A minibinder against a Leptospira AcrR family transcriptional regulator

The surface covered by this minibinder lay across several helices of an AcrR family transcriptional regulator from Leptospira. It combined aliphatic and aromatic side chains with small polar residues and a few charges. The binder, 65 residues long, met it with its second and third helices and the loop between them.

Target sequence: MARSVTEKVDLVSPLLELFCDYGIDGVSVAMVSKKTGLGKGSIYYFFPSGKPDMVEFVLNNAESNLSEKMFVLTDHKMKGKRGIEEFLNFFVSDKVFLTYIHFLSILVLSKQRIVYLQKINLFYEDMTSKLAKAIAKEGYSHSKAWNIAENVTVSIYGSYLFSCSLSNESYFTNRIKKLNKIVSENLKTKL

Starting binder sequence: MDEIQEHFRRKPEYRGARAAFETWRQVGRAYAESGSSAPWLGEAADELADELIELHAELKAEEAS

Here is the predicted structure of the unmutated complex.
Amino acid sequence: MARSVTEKVDLVSPLLELFCDYGIDGVSVAMVSKKTGLGKGSIYYFFPSGKPDMVEFVLNNAESNLSEKMFVLTDHKMKGKRGIEEFLNFFVSDKVFLTYIHFLSILVLSKQRIVYLQKINLFYEDMTSKLAKAIAKEGYSHSKAWNIAENVTVSIYGSYLFSCSLSNESYFTNRIKKLNKIVSENLKTKL
Amino acid sequence: MDEIQEHFRRKPEYRGARAAFETWRQVGRAYAESGSSAPWLGEAADELADELIELHAELKAEEAS
Repeated sequence: MARSVTEKVDLVSPLLELFCDYGIDGVSVAMVSKKTGLGKGSIYYFFPSGKPDMVEFVLNNAESNLSEKMFVLTDHKMKGKRGIEEFLNFFVSDKVFLTYIHFLSILVLSKQRIVYLQKINLFYEDMTSKLAKAIAKEGYSHSKAWNIAENVTVSIYGSYLFSCSLSNESYFTNRIKKLNKIVSENLKTKL
Repeated sequence: MDEIQEHFRRKPEYRGARAAFETWRQVGRAYAESGSSAPWLGEAADELADELIELHAELKAEEAS
């Protein structure tokens, strides 16, 4: 079985770059053609509805990437606190991961958000749920673990948006480091 | 928040603060348009508002020195 390098999966990175650079509205099929080297016929073969199909494709891949990184939160061989610390470190150390987070932020704030908001909401609910499971491993009640997980999720997203708005990348990384310290200090394993 | 917005309009170098204010407004709009089906957006808007209030206070203190 030959793996085709003309596969749809090879288009994730160039599409992600274009959407992050130009916003959803700013990307055209001609720009995609130039970036990928594909003719417009080939692009419409992969994306029959054009840009809406491209956006959904990138969004599905963002979901897959996030789910893969969240494995540290649900690994039964991992202490909950350790899994959360490793997960938070992806926001400091993994540029591809951050690019997907940036794409989600662009989409949420775009004119097209209502079309995709349900999928994005499920994405954040999944993150919160997995964080809550990791917190519960430290002996917290389900209700309390969920509340802490929601606060962590909101802090990540809010810090990221604020950082982007101020063009201050160090603000976000400093906030993630503070959040990681709070997790380390408040999730002591004495229950 | 009208007072904070007006303050951020006073100087060209407050361009980042104005962008952050607009982000807060847009997140709040997205939450409203969701019909409250995305509670994390409402909570994110509240966190952004807190950051804007703190930024406002910091800039006022800097102007007074």

All structures and changes in binding described here were computed, and none was measured at the bench. Each variant was built on the current lead, at first the starting design, and compared with it.

Gly16Tyr, in the binder's second helix, was predicted to be harmful. The glycine had only grazed Ser165 and Leu166 of the target, and with tyrosine the binder could not be placed reliably. A ring may have needed more room than this edge offered, and glycine was kept.

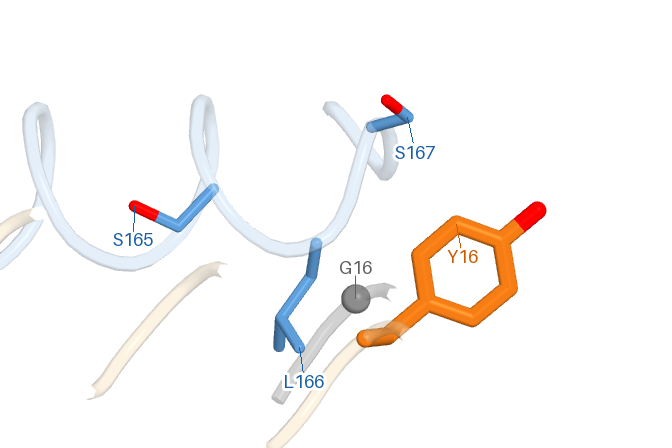
Gly16Tyr near target Ser165, Leu166 and Ser167, with the old side chain in gray, the new one in orange and target residues in blue. The close-ups each come from a single predicted structure, whose polar contacts are dashed; the description keeps to bonds found in a majority of the models.

With Ala19Leu, one turn along the same helix, predicted affinity fell. The alanine's methyl group had rested against target Ser165, whereas the leucine variant had no dependable binding geometry. Alanine lets helices approach closely, so the longer side chain plausibly held them apart. The starting design remained the current lead.

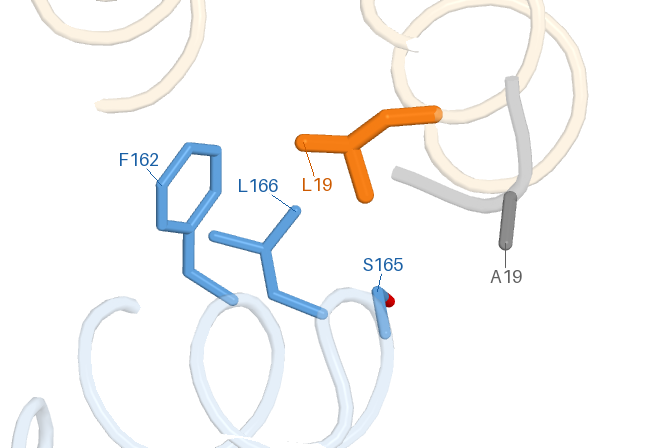
Ala19Leu laid onto the earlier design's pose, beside target Phe162, Ser165 and Leu166.

Glu47Tyr/Glu51Leu, in the third helix, was expected to enhance affinity greatly. Both glutamates had formed salt bridges with target Arg175. Glu47 had also touched target Val154, while Glu51 lay against target Phe162 and hydrogen bonded to Tyr171. The new tyrosine spread over Val154, Ser155, Gly158 and Ser159 of the target, and the leucine kept the Phe162 contact. Glycine and serine leave a shallow stretch on a helix that a flat ring can cover, and leucine is easier than a carboxylate to bury against phenylalanine. Such packing apparently outweighed the lost polar bonds, though neither change was tested alone. Both were carried forward.

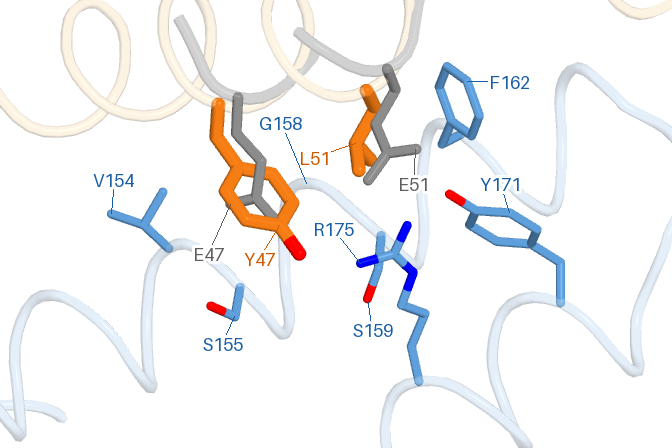
Glu47Tyr/Glu51Leu with target Val154, Ser155, Gly158, Ser159, Phe162, Tyr171 and Arg175.

Predicted affinity rose with Glu43Leu, a turn earlier in the third helix. The glutamate had touched target Val154 while holding its negative charge close to that of target Glu150. Leucine packed against both residues, probably relieving the repulsion and giving the valine a nonpolar partner. This variant became the current lead.

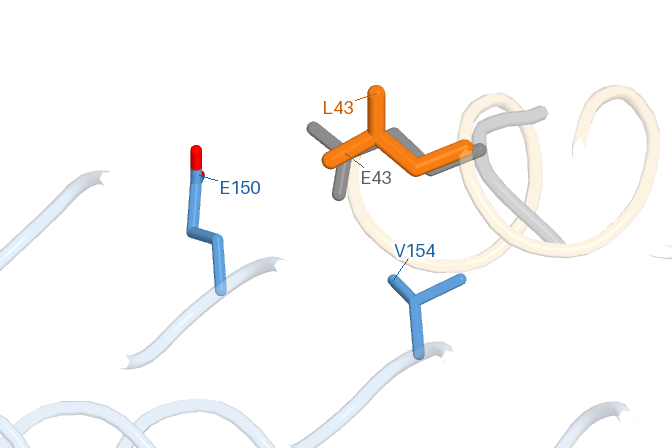
Glu43Leu beside target Glu150 and Val154.

Ala30Met, in the second helix, gave a lower predicted affinity and was set aside. Alanine had contacted target Arg113, and methionine reached target Val108 and Leu109 as well. The wider contact did not explain the decline.

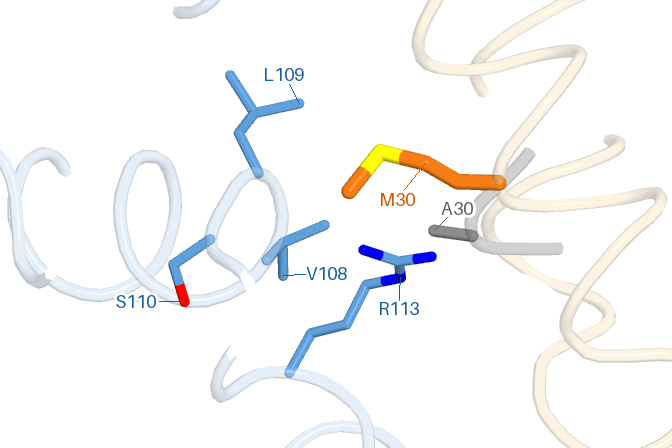
Ala30Met with target Val108, Leu109, Ser110 and Arg113.

Ala20Leu/Leu41Met was predicted to be very harmful. Ala20 in the second helix had sat against target Phe162, and Leu41 in the third against target Leu117, but the variant yielded no trustworthy model of the complex. Crowding at the phenylalanine ring was one possible cause, although the methionine could also have contributed. Neither change was kept.

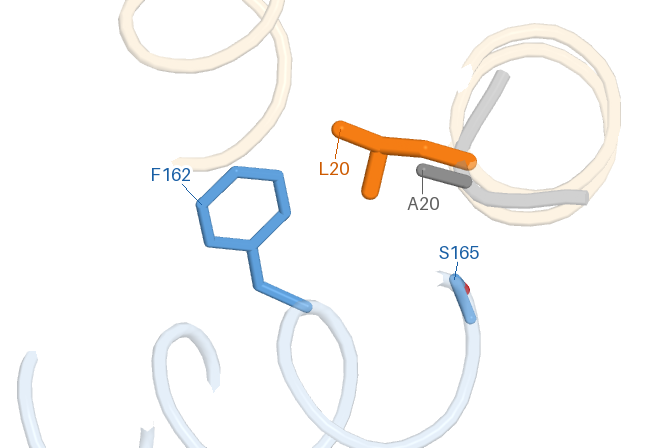
Ala20Leu beside target Phe162 and Ser165.

Leu43Val was expected to reduce affinity. Valine touched the same target residues as leucine, Glu150 and Val154, so the contacts alone gave no reason. Being shorter and branched next to the backbone, it may have packed less fully or suited the third helix less well. Leucine stayed.

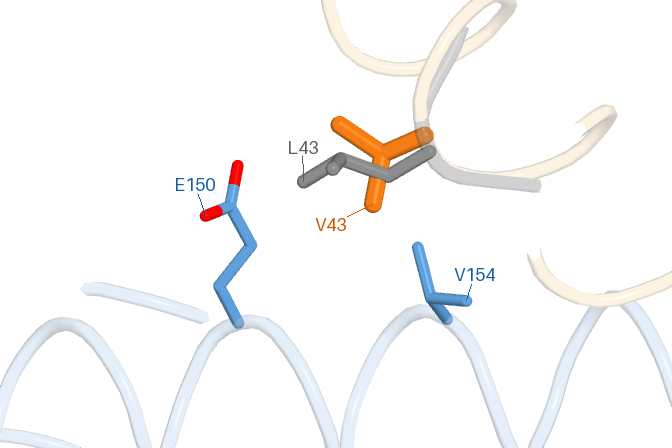
Leu43Val with target Glu150 and Val154.

For Ala19Ser/Tyr47Gln, predicted affinity fell sharply. In the current lead, Ala19 met target Ser165, while Tyr47 covered the target patch around Gly158 and by this stage also hydrogen bonded to Arg175. The variant's position on the target was uncertain. Trading a broad ring for a flexible amide could have cost much packing, but the serine's share was unknown, and the pair was dropped.

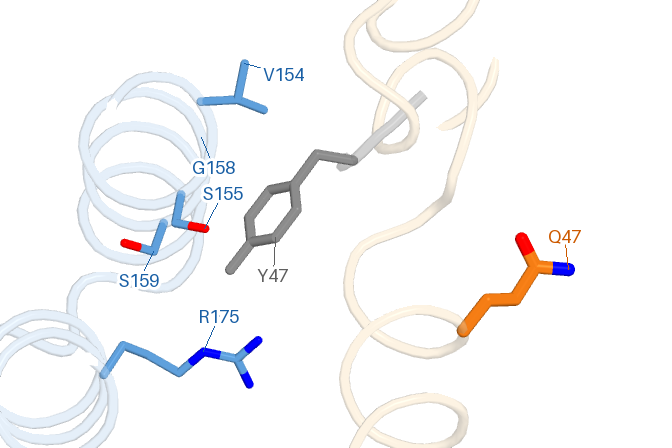
Tyr47Gln laid onto the earlier design's pose, with target Val154, Ser155, Gly158, Ser159 and Arg175.

Ala30Arg/Tyr47Trp was expected to reduce affinity severely and was not retained. No reliable arrangement emerged to show what replaced the contacts of Ala30 with target Arg113 and of Tyr47 with its shallow patch. The new arginine might have been repelled by Arg113, or tryptophan, larger than tyrosine and lacking its hydroxyl, might have fitted poorly.

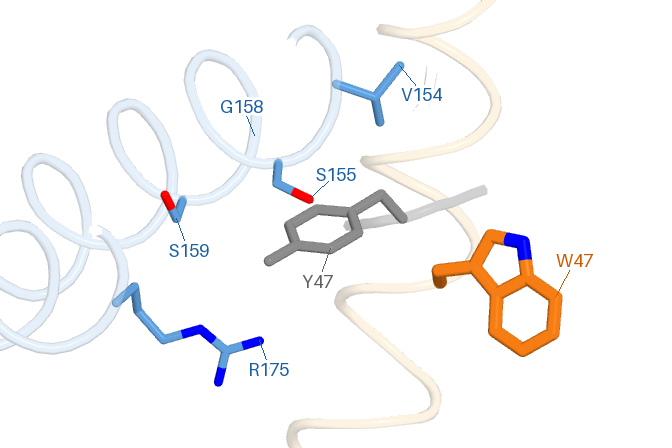
Tyr47Trp laid onto the earlier design's pose, with target Val154, Ser155, Gly158, Ser159 and Arg175.

Predicted affinity was far lower with Ala17Trp/Thr23Glu, both in the second helix. Ala17 had just brushed target Leu166, and Thr23 had touched target Leu161 and hydrogen bonded to Ser165. The variant could not be positioned with confidence. Added bulk at the rim and a charge in place of a short hydrogen bonding side chain were both plausible causes. The current lead stood.

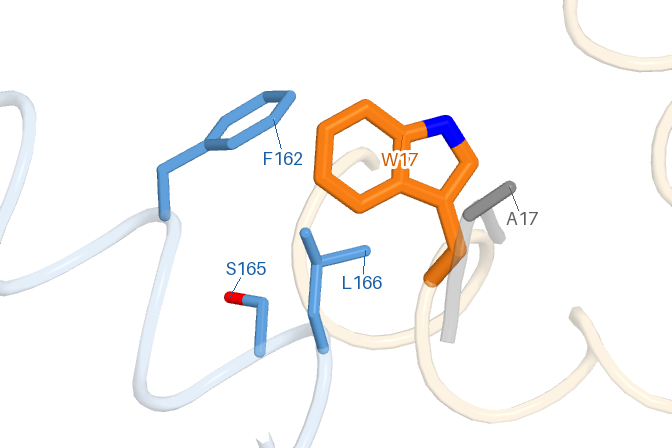
Ala17Trp laid onto the earlier design's pose, near target Phe162, Ser165 and Leu166.

Ala44Ile, in the third helix, was predicted to be helpful. Like alanine, isoleucine lay against target Tyr157, and its larger hydrocarbon surface probably filled the space beside the ring better. The gain came even though binder Thr23 lost contact with target Leu161, and binder Trp40 with Tyr157. Ile44 joined Leu43, Tyr47 and Leu51 in the current lead.

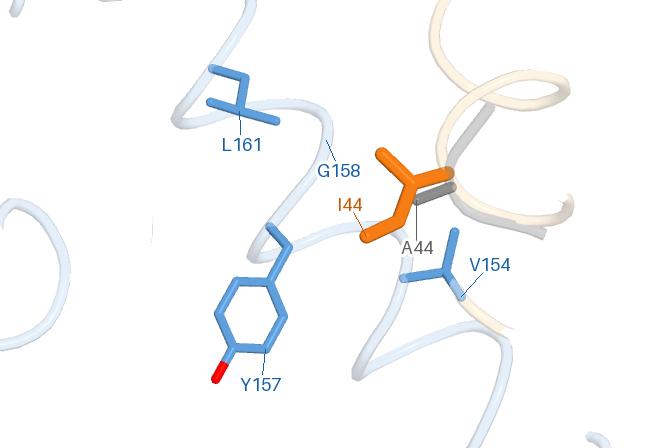
Ala44Ile among target Val154, Tyr157, Gly158 and Leu161.

With Ala30Tyr, predicted affinity fell steeply. Tyrosine kept alanine's contact with target Arg113, but contacts changed along the second helix. Binder Ala17 now met target Phe162, and binder Trp24 met target Leu104 and Ser105. Meanwhile binder Ala19 and Thr23 parted from target Ser165, and Ala20 from Phe162. The rigid ring seemed to have levered the helix out of its close fit, and it was not kept.

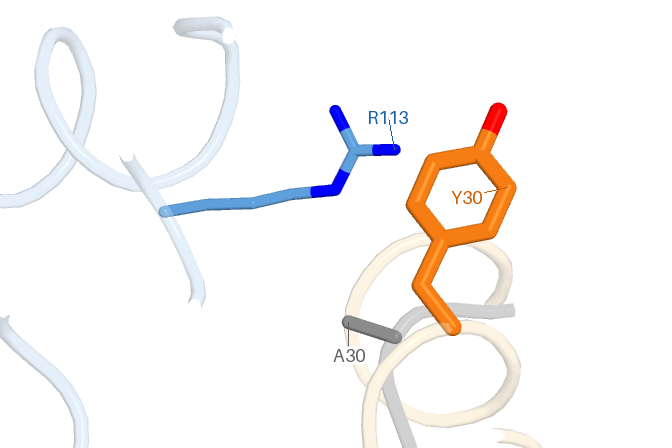
Ala30Tyr beside target Arg113, with the old binder laid onto the new pose.

Ile44His was predicted to be harmful. Histidine reached target Tyr124 and Val154 in addition to Tyr157, while binder Leu43 lost its contact with target Glu150. A polar imidazole presumably suited these largely nonpolar surroundings less well than isoleucine, which was retained.

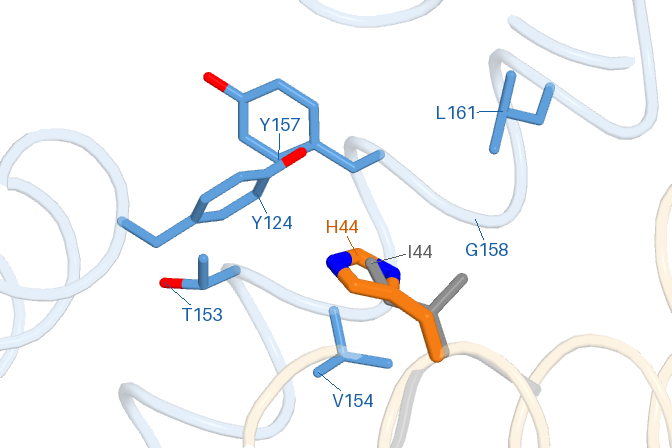
Ile44His among target Tyr124, Thr153, Val154, Tyr157, Gly158 and Leu161.

Ala30Met, tried again now that the current lead carried Ile44, was predicted to be harmless, with no clear gain. Methionine once more added target Val108 and Leu109 to the Arg113 contact, and this time binder Gln26 hydrogen bonded to the backbone of Leu109. That bond may have offset whatever the methionine had cost before. Alanine stayed in place.

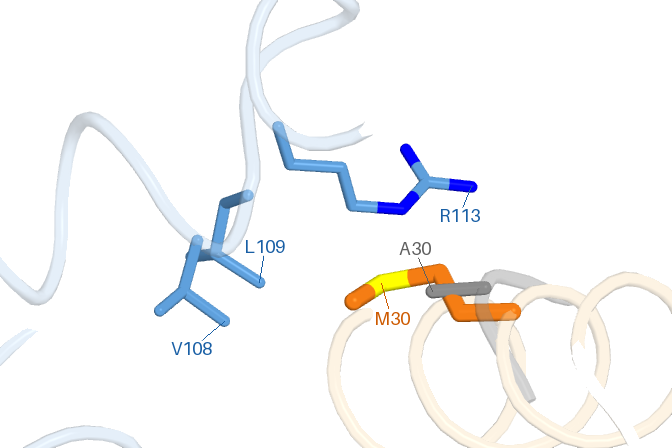
Ala30Met with target Val108, Leu109 and Arg113.

Ala38Tyr, in the binder's loop, left predicted affinity about the same. Alanine had touched target Leu117, and tyrosine extended to Gln118 and Asn121 too. Binder Trp40 gained packing against Asn121 and binder Leu41 against Leu117, but the backbone hydrogen bond linking binder Ser37 to Asn121 disappeared. Gains and losses appeared to cancel, and the change was not adopted.

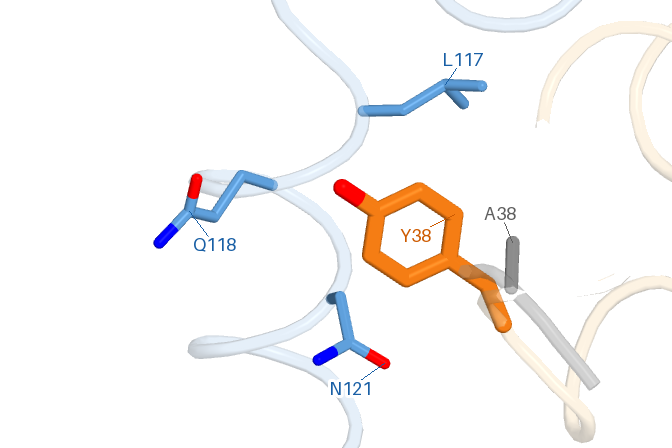
Ala38Tyr beside target Leu117, Gln118 and Asn121.

Ile44Lys was expected to reduce affinity greatly. Whereas isoleucine had leaned on target Tyr157, lysine found no consistent partner, and the binder shifted. Its Trp40 lost both the packing against target Val108 and Ile120 and the hydrogen bond to Asn121. The cost of burying a charge probably drove the movement, in keeping with the milder penalty for histidine. Isoleucine remained.

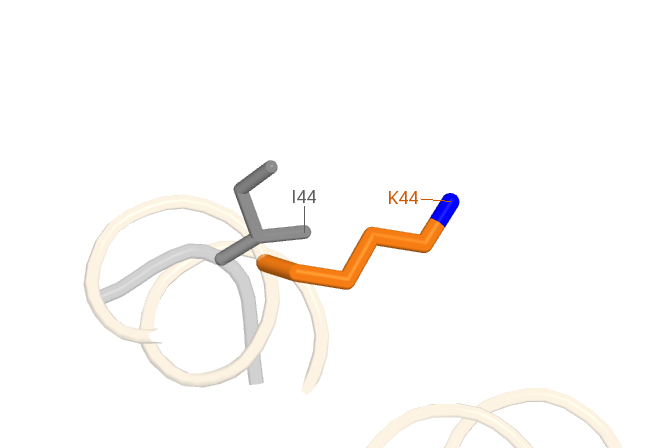
Ile44Lys with the old binder laid onto the new pose and no target residue near enough to be drawn.

Thr23Tyr/Leu51Phe gave a much lower predicted affinity. Thr23 had hydrogen bonded to target Ser165, and Leu51 had nestled against target Phe162 and Tyr171. The modelled complex was too uncertain to assign new contacts. Either ring might have overfilled a closely packed site, and both were discarded.

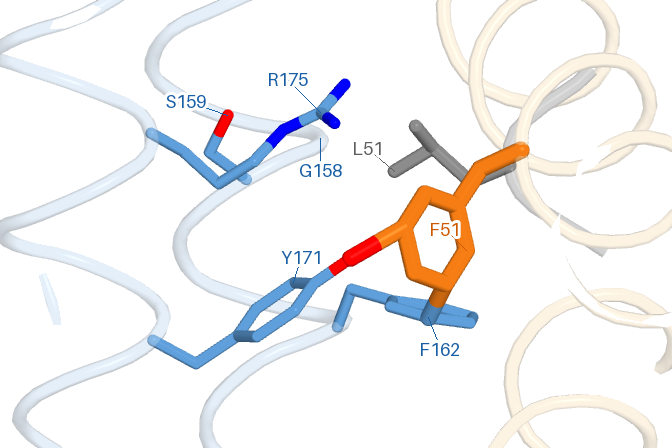
Leu51Phe with target Gly158, Ser159, Phe162, Tyr171 and Arg175.

Ala20Gly/Glu54Asn was predicted to be strongly harmful and was not carried forward. Where alanine had pressed on target Phe162, glycine only skimmed that ring and Ser165. In the third helix, Glu54 had formed a salt bridge with target Arg175, whereas asparagine made no lasting contact, and binder Leu55 also came away from Phe162. Thinner packing, a more flexible helix and the lost charge pair could each have mattered.

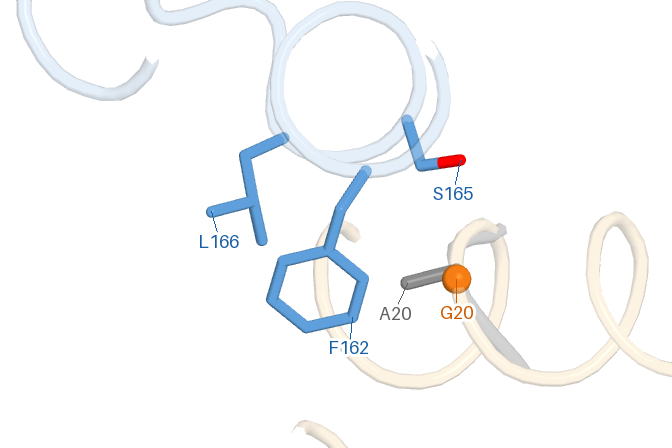
Ala20Gly near target Phe162, Ser165 and Leu166.

The best design of the series was Glu43Leu/Ala44Ile/Glu47Tyr/Glu51Leu. Its predicted affinity was far higher than that of the starting design, and its interface was modelled with confidence.

Final binder sequence: MDEIQEHFRRKPEYRGARAAFETWRQVGRAYAESGSSAPWLGLIADYLADLLIELHAELKAEEAS

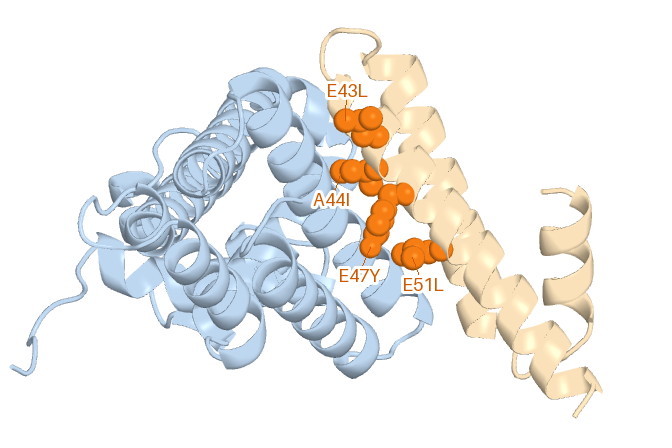
The whole final complex, with the target in pale blue, the binder in pale orange and the side chains of Glu43Leu/Ala44Ile/Glu47Tyr/Glu51Leu as orange spheres.

Overall, the predictions favored a largely nonpolar face on the binder's third helix: leucine at position 43 against target Glu150 and Val154, isoleucine at 44 against target Tyr157, tyrosine at 47 over target Gly158 and its neighbors, and leucines at 48, 51, 52 and 55 around target Phe162. Binder Trp40, never varied, lay against target Val108, Ile120 and Tyr124. Polar links flanked this face, joining binder Thr23 to target Ser165, binder Ser37 and Trp40 to target Asn121, and binder Glu33 and Glu54 to target Arg113 and Arg175, respectively.

On the second helix, the predictions favored small residues: glycine at 16 and alanine at 19 and 30, where larger side chains brought no benefit even when they touched more of the target. Paired changes suggested, less firmly, keeping Ala20 and Thr23 and leaving Tyr47 and Leu51 as they were. The choices to avoid were bulk along this closely fitted second helix, an acid or a shorter branched residue at 43, and a polar or charged side chain at 44.